Q: What is the target, and where is its site?

A: It is a nonstructural protein from unclassified Microviridae. The site spans helices, strands and loops, mixing hydrophobic and charged side chains.

Q: The target sequence is: MEPQRKGIYAVRDLVADYILSGLIMENTDAPAIRAFHDALANPQSMLAQHPKDYVLLDLGEINLDTGVIIGATPIIIATGSSWLEQKERAEL

The starting binder, a nanobody, is: QVQLQESGGGSVQPGGSLTLSCAASGYTEYTAFMGWFRQAPGKENEGVAAINIHTGETTYADSVKGRFTISRDNAKDTVYLRMNSLKPEDTAIYYCASISRITRRGWEADYWGQGTQVTVSS

Predicted complex (target, then binder):
């Protein structure tokens, strides 16, 4: 029986040089990136004020059966800069 | 629903080179990594190379480091695998994949192409 695991993700503010409060738990990168993109696109969110200042990190995973968290060297899996570039290309 | 089409496979002599291409279409905006896997006869699939489409960072299996180069065409949603100094042990079906997550346990893929054969023999 395969253990139930989720990825642990967070947003890093590149200007302040720290990780914002609030972790994101998703099974794979795609829904985490969607949540990040939704925040970048929402004018009510602080990410929308300066999208290029933010990146989304994969920090590791949690085993939902045991509660054990395994961290790793953070991996950038999406950037606000790339989101802006994709948005501008879609508008052409 | 990501669709992936590989091309560029074939037969070469040891020491030769090939470049594989993978055209991606569909819903790719939430993909962080694209990459290549291979399966040799009687072996399990193994990840070969991956590229982060947001940062450009690349990752390679130890067996291909220094010989293979993964790259991406920013304008066309196309990923390339340039394979140099090919060896008989590189003989495999090569699959393009959208990688759903890279973990310490391995690379997980959501969508796969149909595969393209690479054969390296005298």
């Amino acid at each position: 029986m395969e253990p139930q695991r989720k990825g642990i993700y967070a947003v890093r503010d590149l200007v302040a040089d720290y990780i914002l409060s609030g972790l994101i738990m998703e099974n794979t990168d795609a829904p985490a990136i969607r949540a990040f993109h939704d925040a970048l696109a929402n004018p009510q969110s602080m990410l929308a004020q300066h999208p290029k200042d933010y990146v989304l990190l994969d920090l590791g995973e949690i085993n939902l059966d045991t509660g054990v968290i395994i961290g790793a060297t953070p991996i950038i899996i999406a950037t606000g800069s790339s989101w802006l570039e994709q948005k501008e290309r879609a508008e052409l | 629903q990501v669709q992936l089409q590989e091309s560029g496979g074939g037969s070469v002599q040891p020491g030769g080179s090939l470049t594989l291409s993978c055209a991606a279409s569909g819903y790719t905006e939430y993909t962080a990594f694209m990459g290549w896997f291979r399966q040799a006869p009687g072996k399990e699939n193994e990840g070969v190379a991956a590229i982060n489409i947001h940062t450009g960072e690349t990752t390679y299996a130890d067996s291909v480091k220094g010989r293979f180069t993964i790259s991406r065409d920013n304008a066309k949603d196309t990923v390339y695998l340039r394979m140099n100094s090919l060896k008989p042990e590189d003989t495999a079906i090569y699959y393009c994949a959208s990688i759903s997550r890279i973990t310490r346990r391995g690379w997980e893929a959501d969508y796969w192409g149909q595969g393209t054969q690479v054969t390296v023999s005298s």

Numbering is sequential along each chain. How are candidates judged?

A: Every structure and outcome here is computed, with nothing measured in an assay. Each candidate is compared with the parent sequence, the best design so far.

Q: In the binder's CDR1, Tyr30 lies against target Ala30, Ile33, Arg34 and His37, and Phe33 against target Ile77. Does Y30F with F33L help or harm binding?

A: It harms predicted binding greatly. The candidate cannot be placed reliably, so contacts offer no explanation.

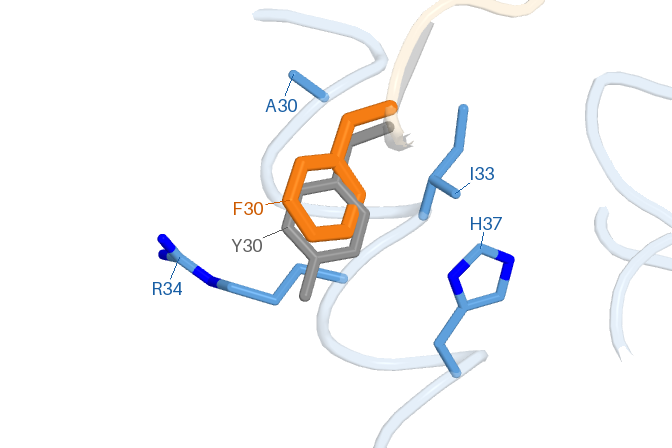
Y30F, with the old side chain gray, the new one orange, and target Ala30, Ile33, Arg34 and His37 blue. In every panel, a dashed line is a polar contact in that particular model; some don't hold up in repeat predictions, and the text doesn't count them.

Q: Is Y30D with I102F worth it? Besides that tyrosine, it replaces CDR3's Ile102, which grazes target Asp58.

A: Probably not; binding is predicted to fall. The pose is uncertain, and neither mutation can be singled out.

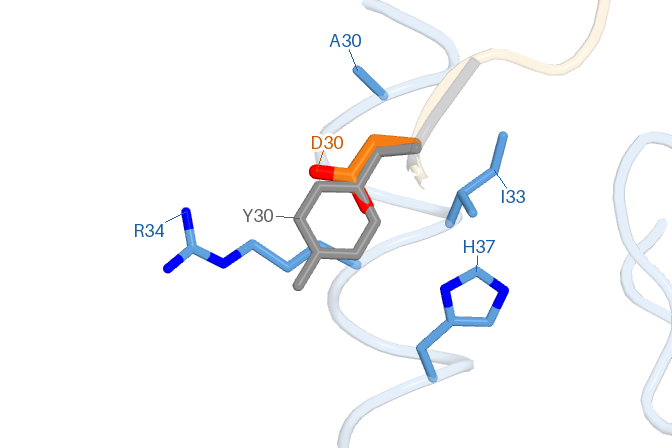
Y30D beside target Ala30, Ile33, Arg34 and His37.

Q: CDR2's Asn52 hydrogen-bonds to the target's Ile76 backbone, and CDR3's Arg104 skims target Gly71 and Ala72. Is binding tighter or looser with N52F and R104F?

A: Far looser, by prediction, with no dependable pose. Phenylalanine cannot make asparagine's side-chain hydrogen bond, which may contribute.

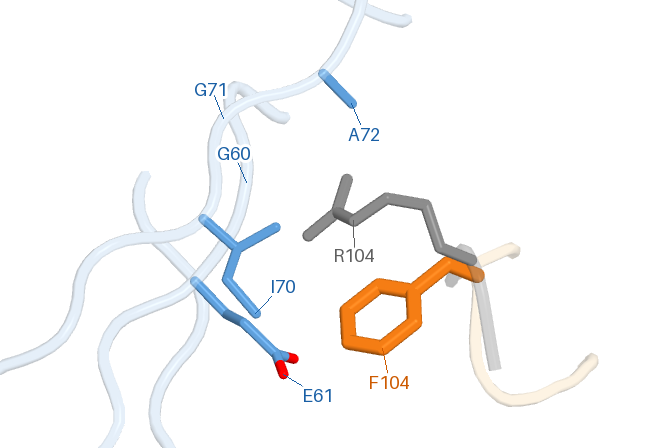
R104F near target Glu61, Ile70, Gly71 and Ala72.

Q: Does R104P alone, replacing that lightly engaged arginine, sacrifice binding strength?

A: No, predicted strength improves, and this becomes the parent sequence. Pro104 rests against target Ile70. Binder Phe33 gains contact with target Ile75, while binder His54 loses its packing against target Ile77. Proline plausibly suits its hydrophobic neighbour and stiffens the loop.

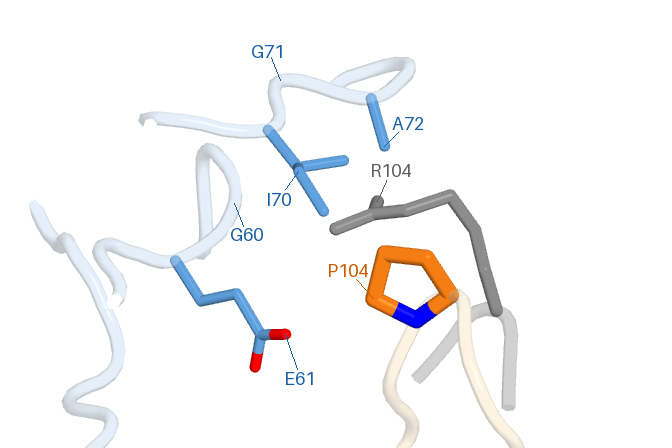
R104P near target Glu61, Ile70, Gly71 and Ala72.

Q: Binder Ile102 now brushes target Asp58 and Ile75. Does I102R help or harm?

A: Neither, really; predicted binding is about the same, so the parent sequence stays. Arginine only brushes the same residues, forming no salt bridge.

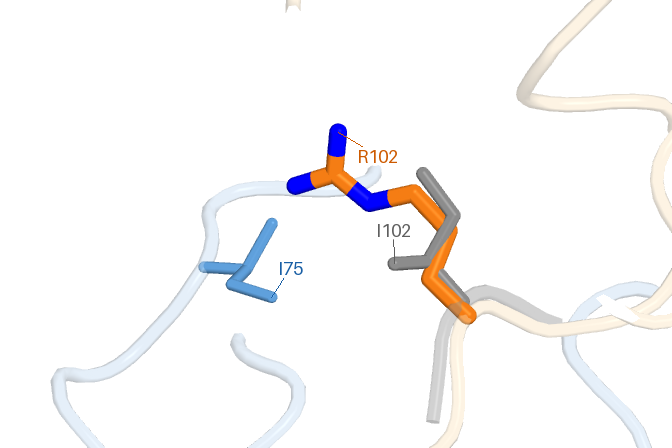
I102R beside target Ile75.

Q: CDR3's Arg101 forms salt bridges with target Asp58 and Glu61, and hydrogen bonds with Tyr9 and the Gly60 backbone. Is R101Y worthwhile, with I102H at its loosely held neighbour?

A: Probably not; weaker binding is expected. Tyr101 meets target Ile75, His102 makes only glancing contacts, and binder Ser100 lets go of target Thr28 and Asp29. Losing the salt bridges probably outweighs gains elsewhere.

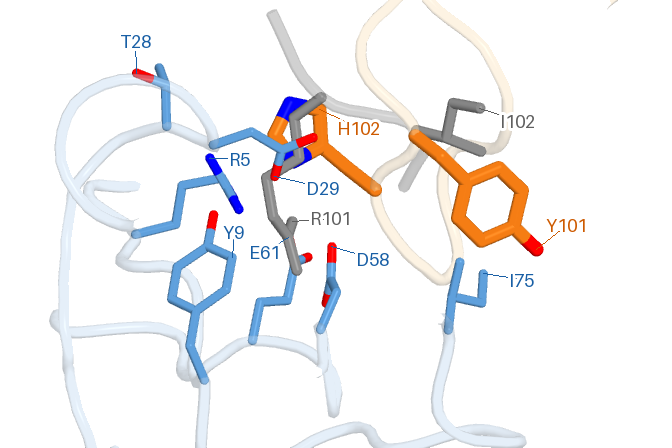
R101Y and I102H among target Tyr9, Asp29, Asp58, Glu61 and Ile75.

Q: CDR1's Glu29 lightly touches target Ile33, His37 and Gln86, and CDR2's His54 hydrogen-bonds to that Gln86. Do E29Q and H54I tighten or loosen binding?

A: They tighten it in the prediction, and both carry forward. Gln29 keeps the same faint contacts, while Ile54 trades the hydrogen bond for packing against target Ala78. Hydrophobic contact may suit this strand, though neither mutation is isolated.

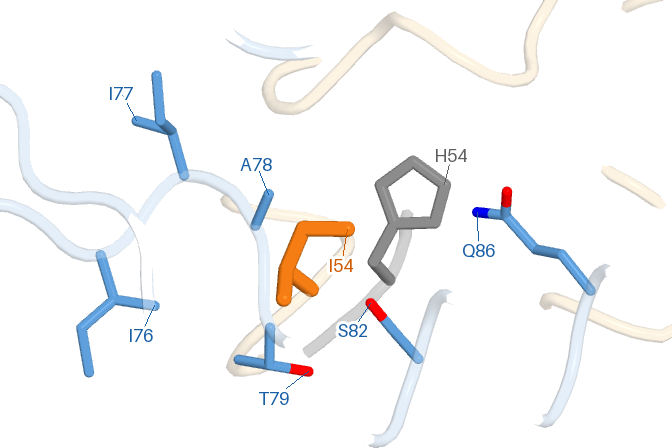
H54I near target Ile77, Ala78, Ser82 and Gln86.

Q: Binder Phe33 leans on target Ile75, and binder Ile102 grazes target Asp58. Does F33I with I102R sacrifice strength?

A: No, modelled strength improves, making this the parent sequence. Binder Ile33 scarcely reaches target Ile75, but Arg102 lies against it, forms a salt bridge with target Asp58, and hydrogen-bonds to the Asp58 and Thr73 backbones. Binder Arg101 exchanges its bonds to target Tyr9, Asp58 and Gly60 for contacts with Asn27 and Thr28 and added packing against Glu61. Since I102R alone is neutral in an earlier parent, its value may depend on context, perhaps room left by the smaller isoleucine.

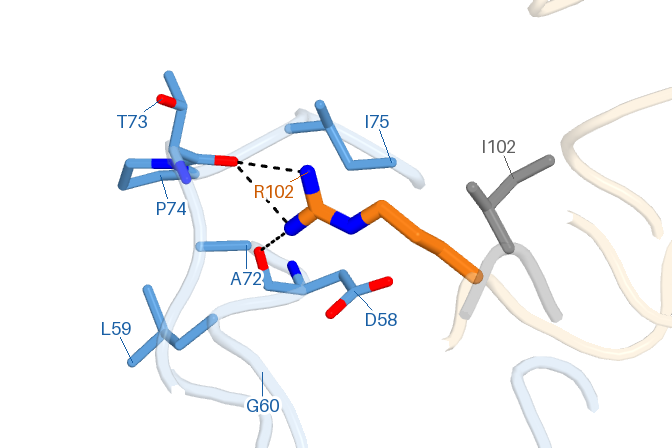
I102R near target Asp58, Thr73 and Ile75.

Q: Binder Tyr30 still covers Ala30, Ile33, Arg34 and His37 on the target helix. Tell me plainly whether Y30L helps or harms.

A: It harms predicted binding severely. Leucine keeps the other partners but misses target His37, and binder Arg101 loses its packing against target Glu61. Tyrosine's reach along the helix appears important.

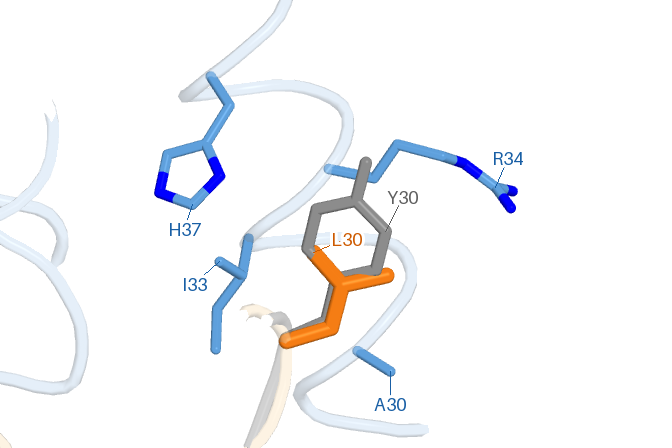
Y30L beside target Ala30, Ile33, Arg34 and His37.

Q: Binder Ile54 contacts target Ala78, and binder Pro104 contacts target Glu61 and Ile70. Are I54Y and P104R worth making?

A: Probably not; a large loss is predicted. Tyr54 reaches target Ile77, Ala78 and Ser82. Arg104 pairs with target Glu61 but approaches the positive Arg5, while binder Arg105 loses its hold on both. The arginines may compete, although the tyrosine could share the blame.

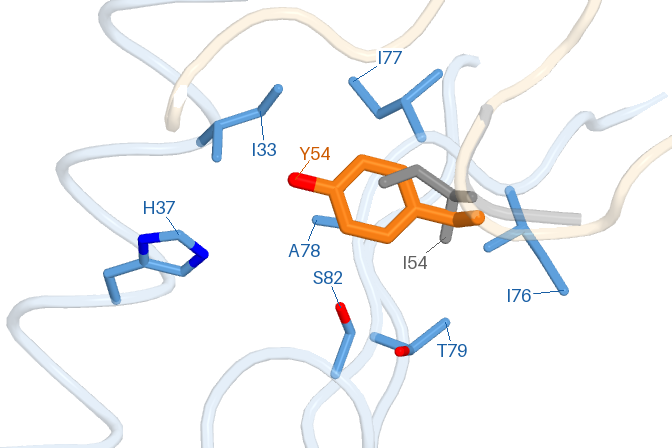
I54Y near target Ile77, Ala78 and Ser82.

Q: With Y30P replacing the tyrosine along the target helix, is binding tighter or looser?

A: Much looser, as modelled. Proline touches only target Ala30. It is probably too short to cover the helix, and may also constrain CDR1.

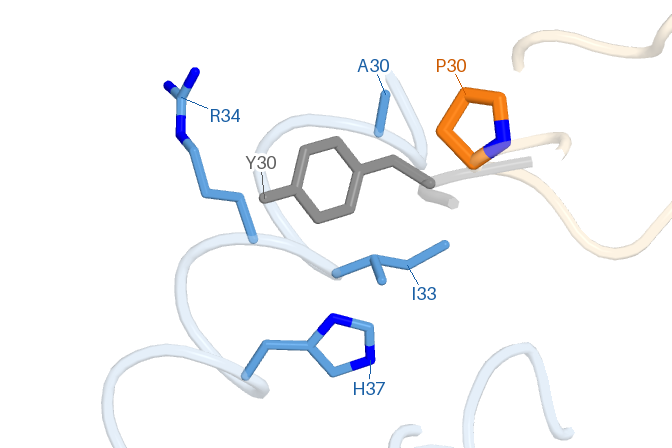
Y30P beside target Ala30, Ile33, Arg34 and His37.

Q: In CDR3, Thr103 skims target Glu61, while Arg105 forms a salt bridge to it and rests against target Arg5 despite their like charges. Do T103A and R105Y sacrifice strength?

A: Yes, predicted strength drops. The pose moves, Ala103 makes only faint contacts, and Tyr105 finds no stable partner. The lost salt bridge may be responsible, even though binder Arg101 gains one with target Asp58.

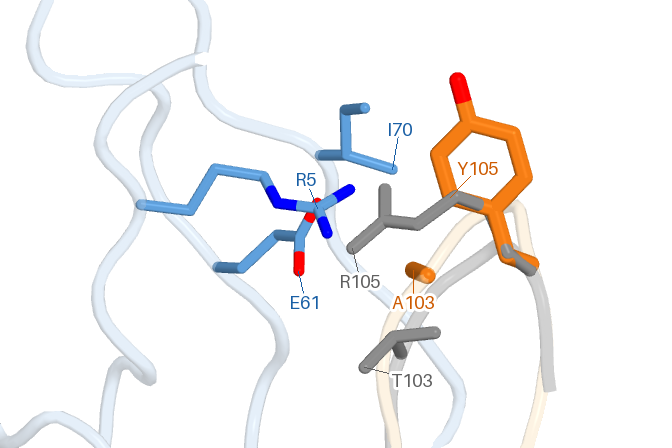
R105Y and T103A near target Arg5, Glu61 and Ile70.

Q: Binder Ser100 touches target Thr28 and shares a backbone hydrogen bond with Asp29. Binder Arg101 contacts target Gly7, Asn27 and Thr28 and pairs with Glu61. Do S100Y and R101D help or harm?

A: They harm predicted binding. The binder repositions, with Tyr100 against target Thr28 and Asp29 but lacking the backbone bond, and Asp101 against target Ile75. Binder Arg102 also rearranges. A negative charge likely suits this acidic patch poorly.

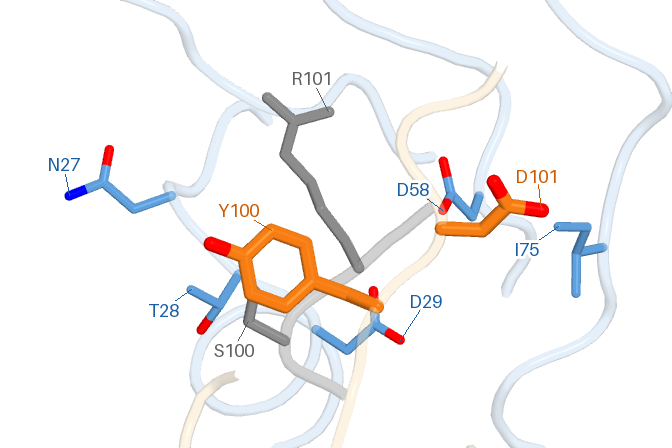
R101D and S100Y near target Thr28, Asp29, Asp58 and Ile75, with the old binder laid onto the new pose.

Q: Binder Arg102 holds target Asp58, Thr73 and Ile75, whereas binder Thr103 hardly reaches target Glu61. Is R102S with T103I worth it?

A: Probably not; binding is predicted to fall steeply. Ile103 nestles against target Asp58, Gly60, Ala72 and Ile75, but Ser102 merely grazes Ile75, and binder Arg101 loses packing. The added contact apparently cannot replace arginine's polar bonds.

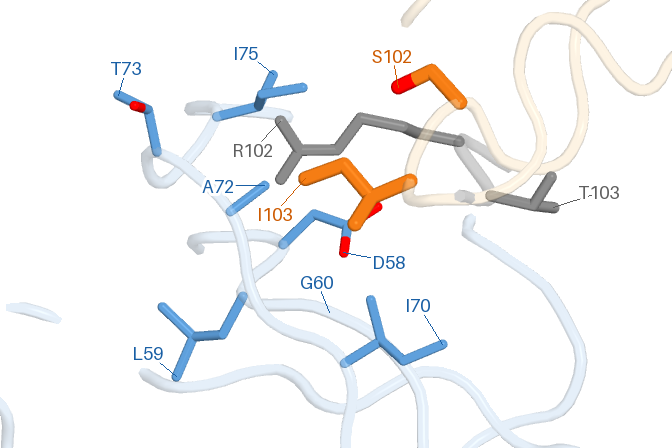
R102S and T103I among target Asp58, Gly60, Ala72, Thr73 and Ile75.

Q: Y30N and R101S replace the tyrosine on the target helix and an arginine paired with target Glu61. Tighter or looser?

A: Far looser is the prediction. In an altered pose, Asn30 misses target His37, while Ser101 hydrogen-bonds to target Asp29 and Asp58 but leaves Glu61. Either shortened side chain could account for the loss.

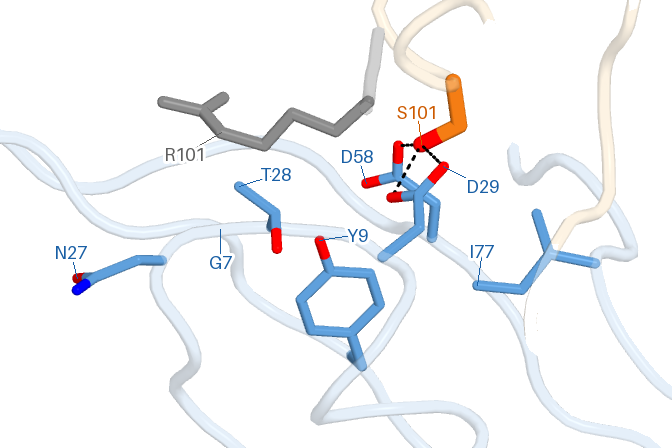
R101S near target Asn27, Thr28, Asp29 and Asp58.

Q: Binder Arg101 and Arg102 pair with target Glu61 and Asp58, respectively. Does R101K with R102Y sacrifice strength?

A: Yes, a great deal of predicted strength. Lys101 takes over the salt bridge to target Asp58 and contacts Gly7 and the Gly60 backbone. Tyr102 keeps only target Ile75, and binder Pro104 loses touch with target Glu61. One lysine seemingly cannot do the work of both arginines.

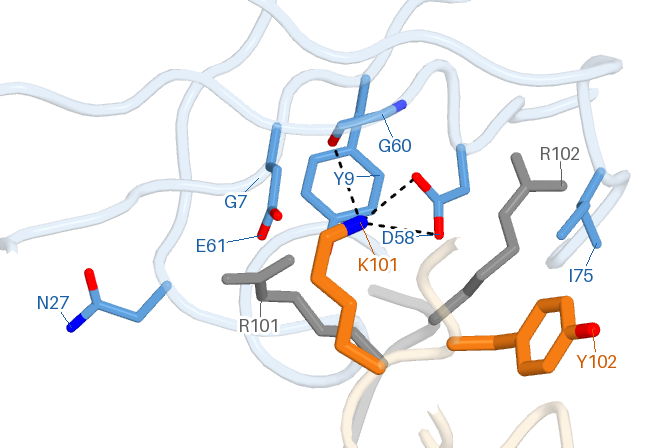
R101K and R102Y among target Gly7, Asp58, Gly60, Glu61 and Ile75.

Q: Which design is best overall?

A: The one carrying E29Q, F33I, H54I, I102R and R104P. It is predicted to bind far better than the start, with a confidently modelled interface.

Its sequence is: QVQLQESGGGSVQPGGSLTLSCAASGYTQYTAIMGWFRQAPGKENEGVAAINIITGETTYADSVKGRFTISRDNAKDTVYLRMNSLKPEDTAIYYCASISRRTPRGWEADYWGQGTQVTVSS

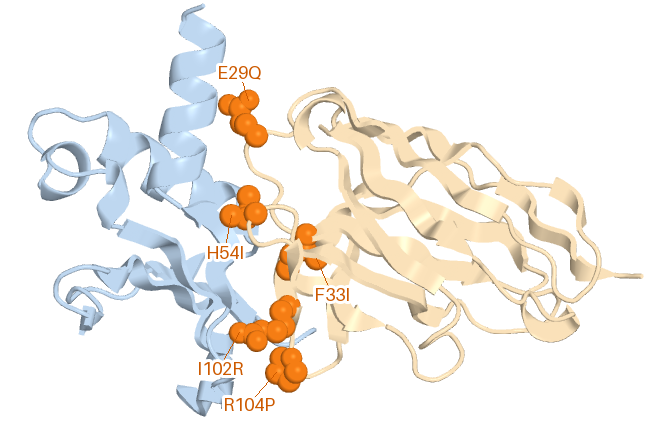
The final complex, with the target pale blue, the binder pale orange, and side chains that differ from the start as orange spheres.

Q: What does this target want from a binder?

A: The predictions favor tyrosine at binder position 30, spanning the target helix out to His37. In CDR3 they favor arginines at 101, 102 and 105 facing target Asp58 and Glu61, a small Ser100 bonded through its backbone to target Asp29, and proline at 104 against target Ile70.

Along the target strand from Ile75 to Ala78, the favored binder offers a hydrogen bond from Asn52 and packing from Ala32, Ile54, Thr55 and Trp107, with its own Ile33 nearby. Support is most direct at binder positions 30 and 104; the rest comes from paired mutations or contacts alone.

The predictions argue against shortening binder Tyr30, removing or reversing the charges at 101, 102 and 105, or accepting extra packing at the cost of those salt bridges.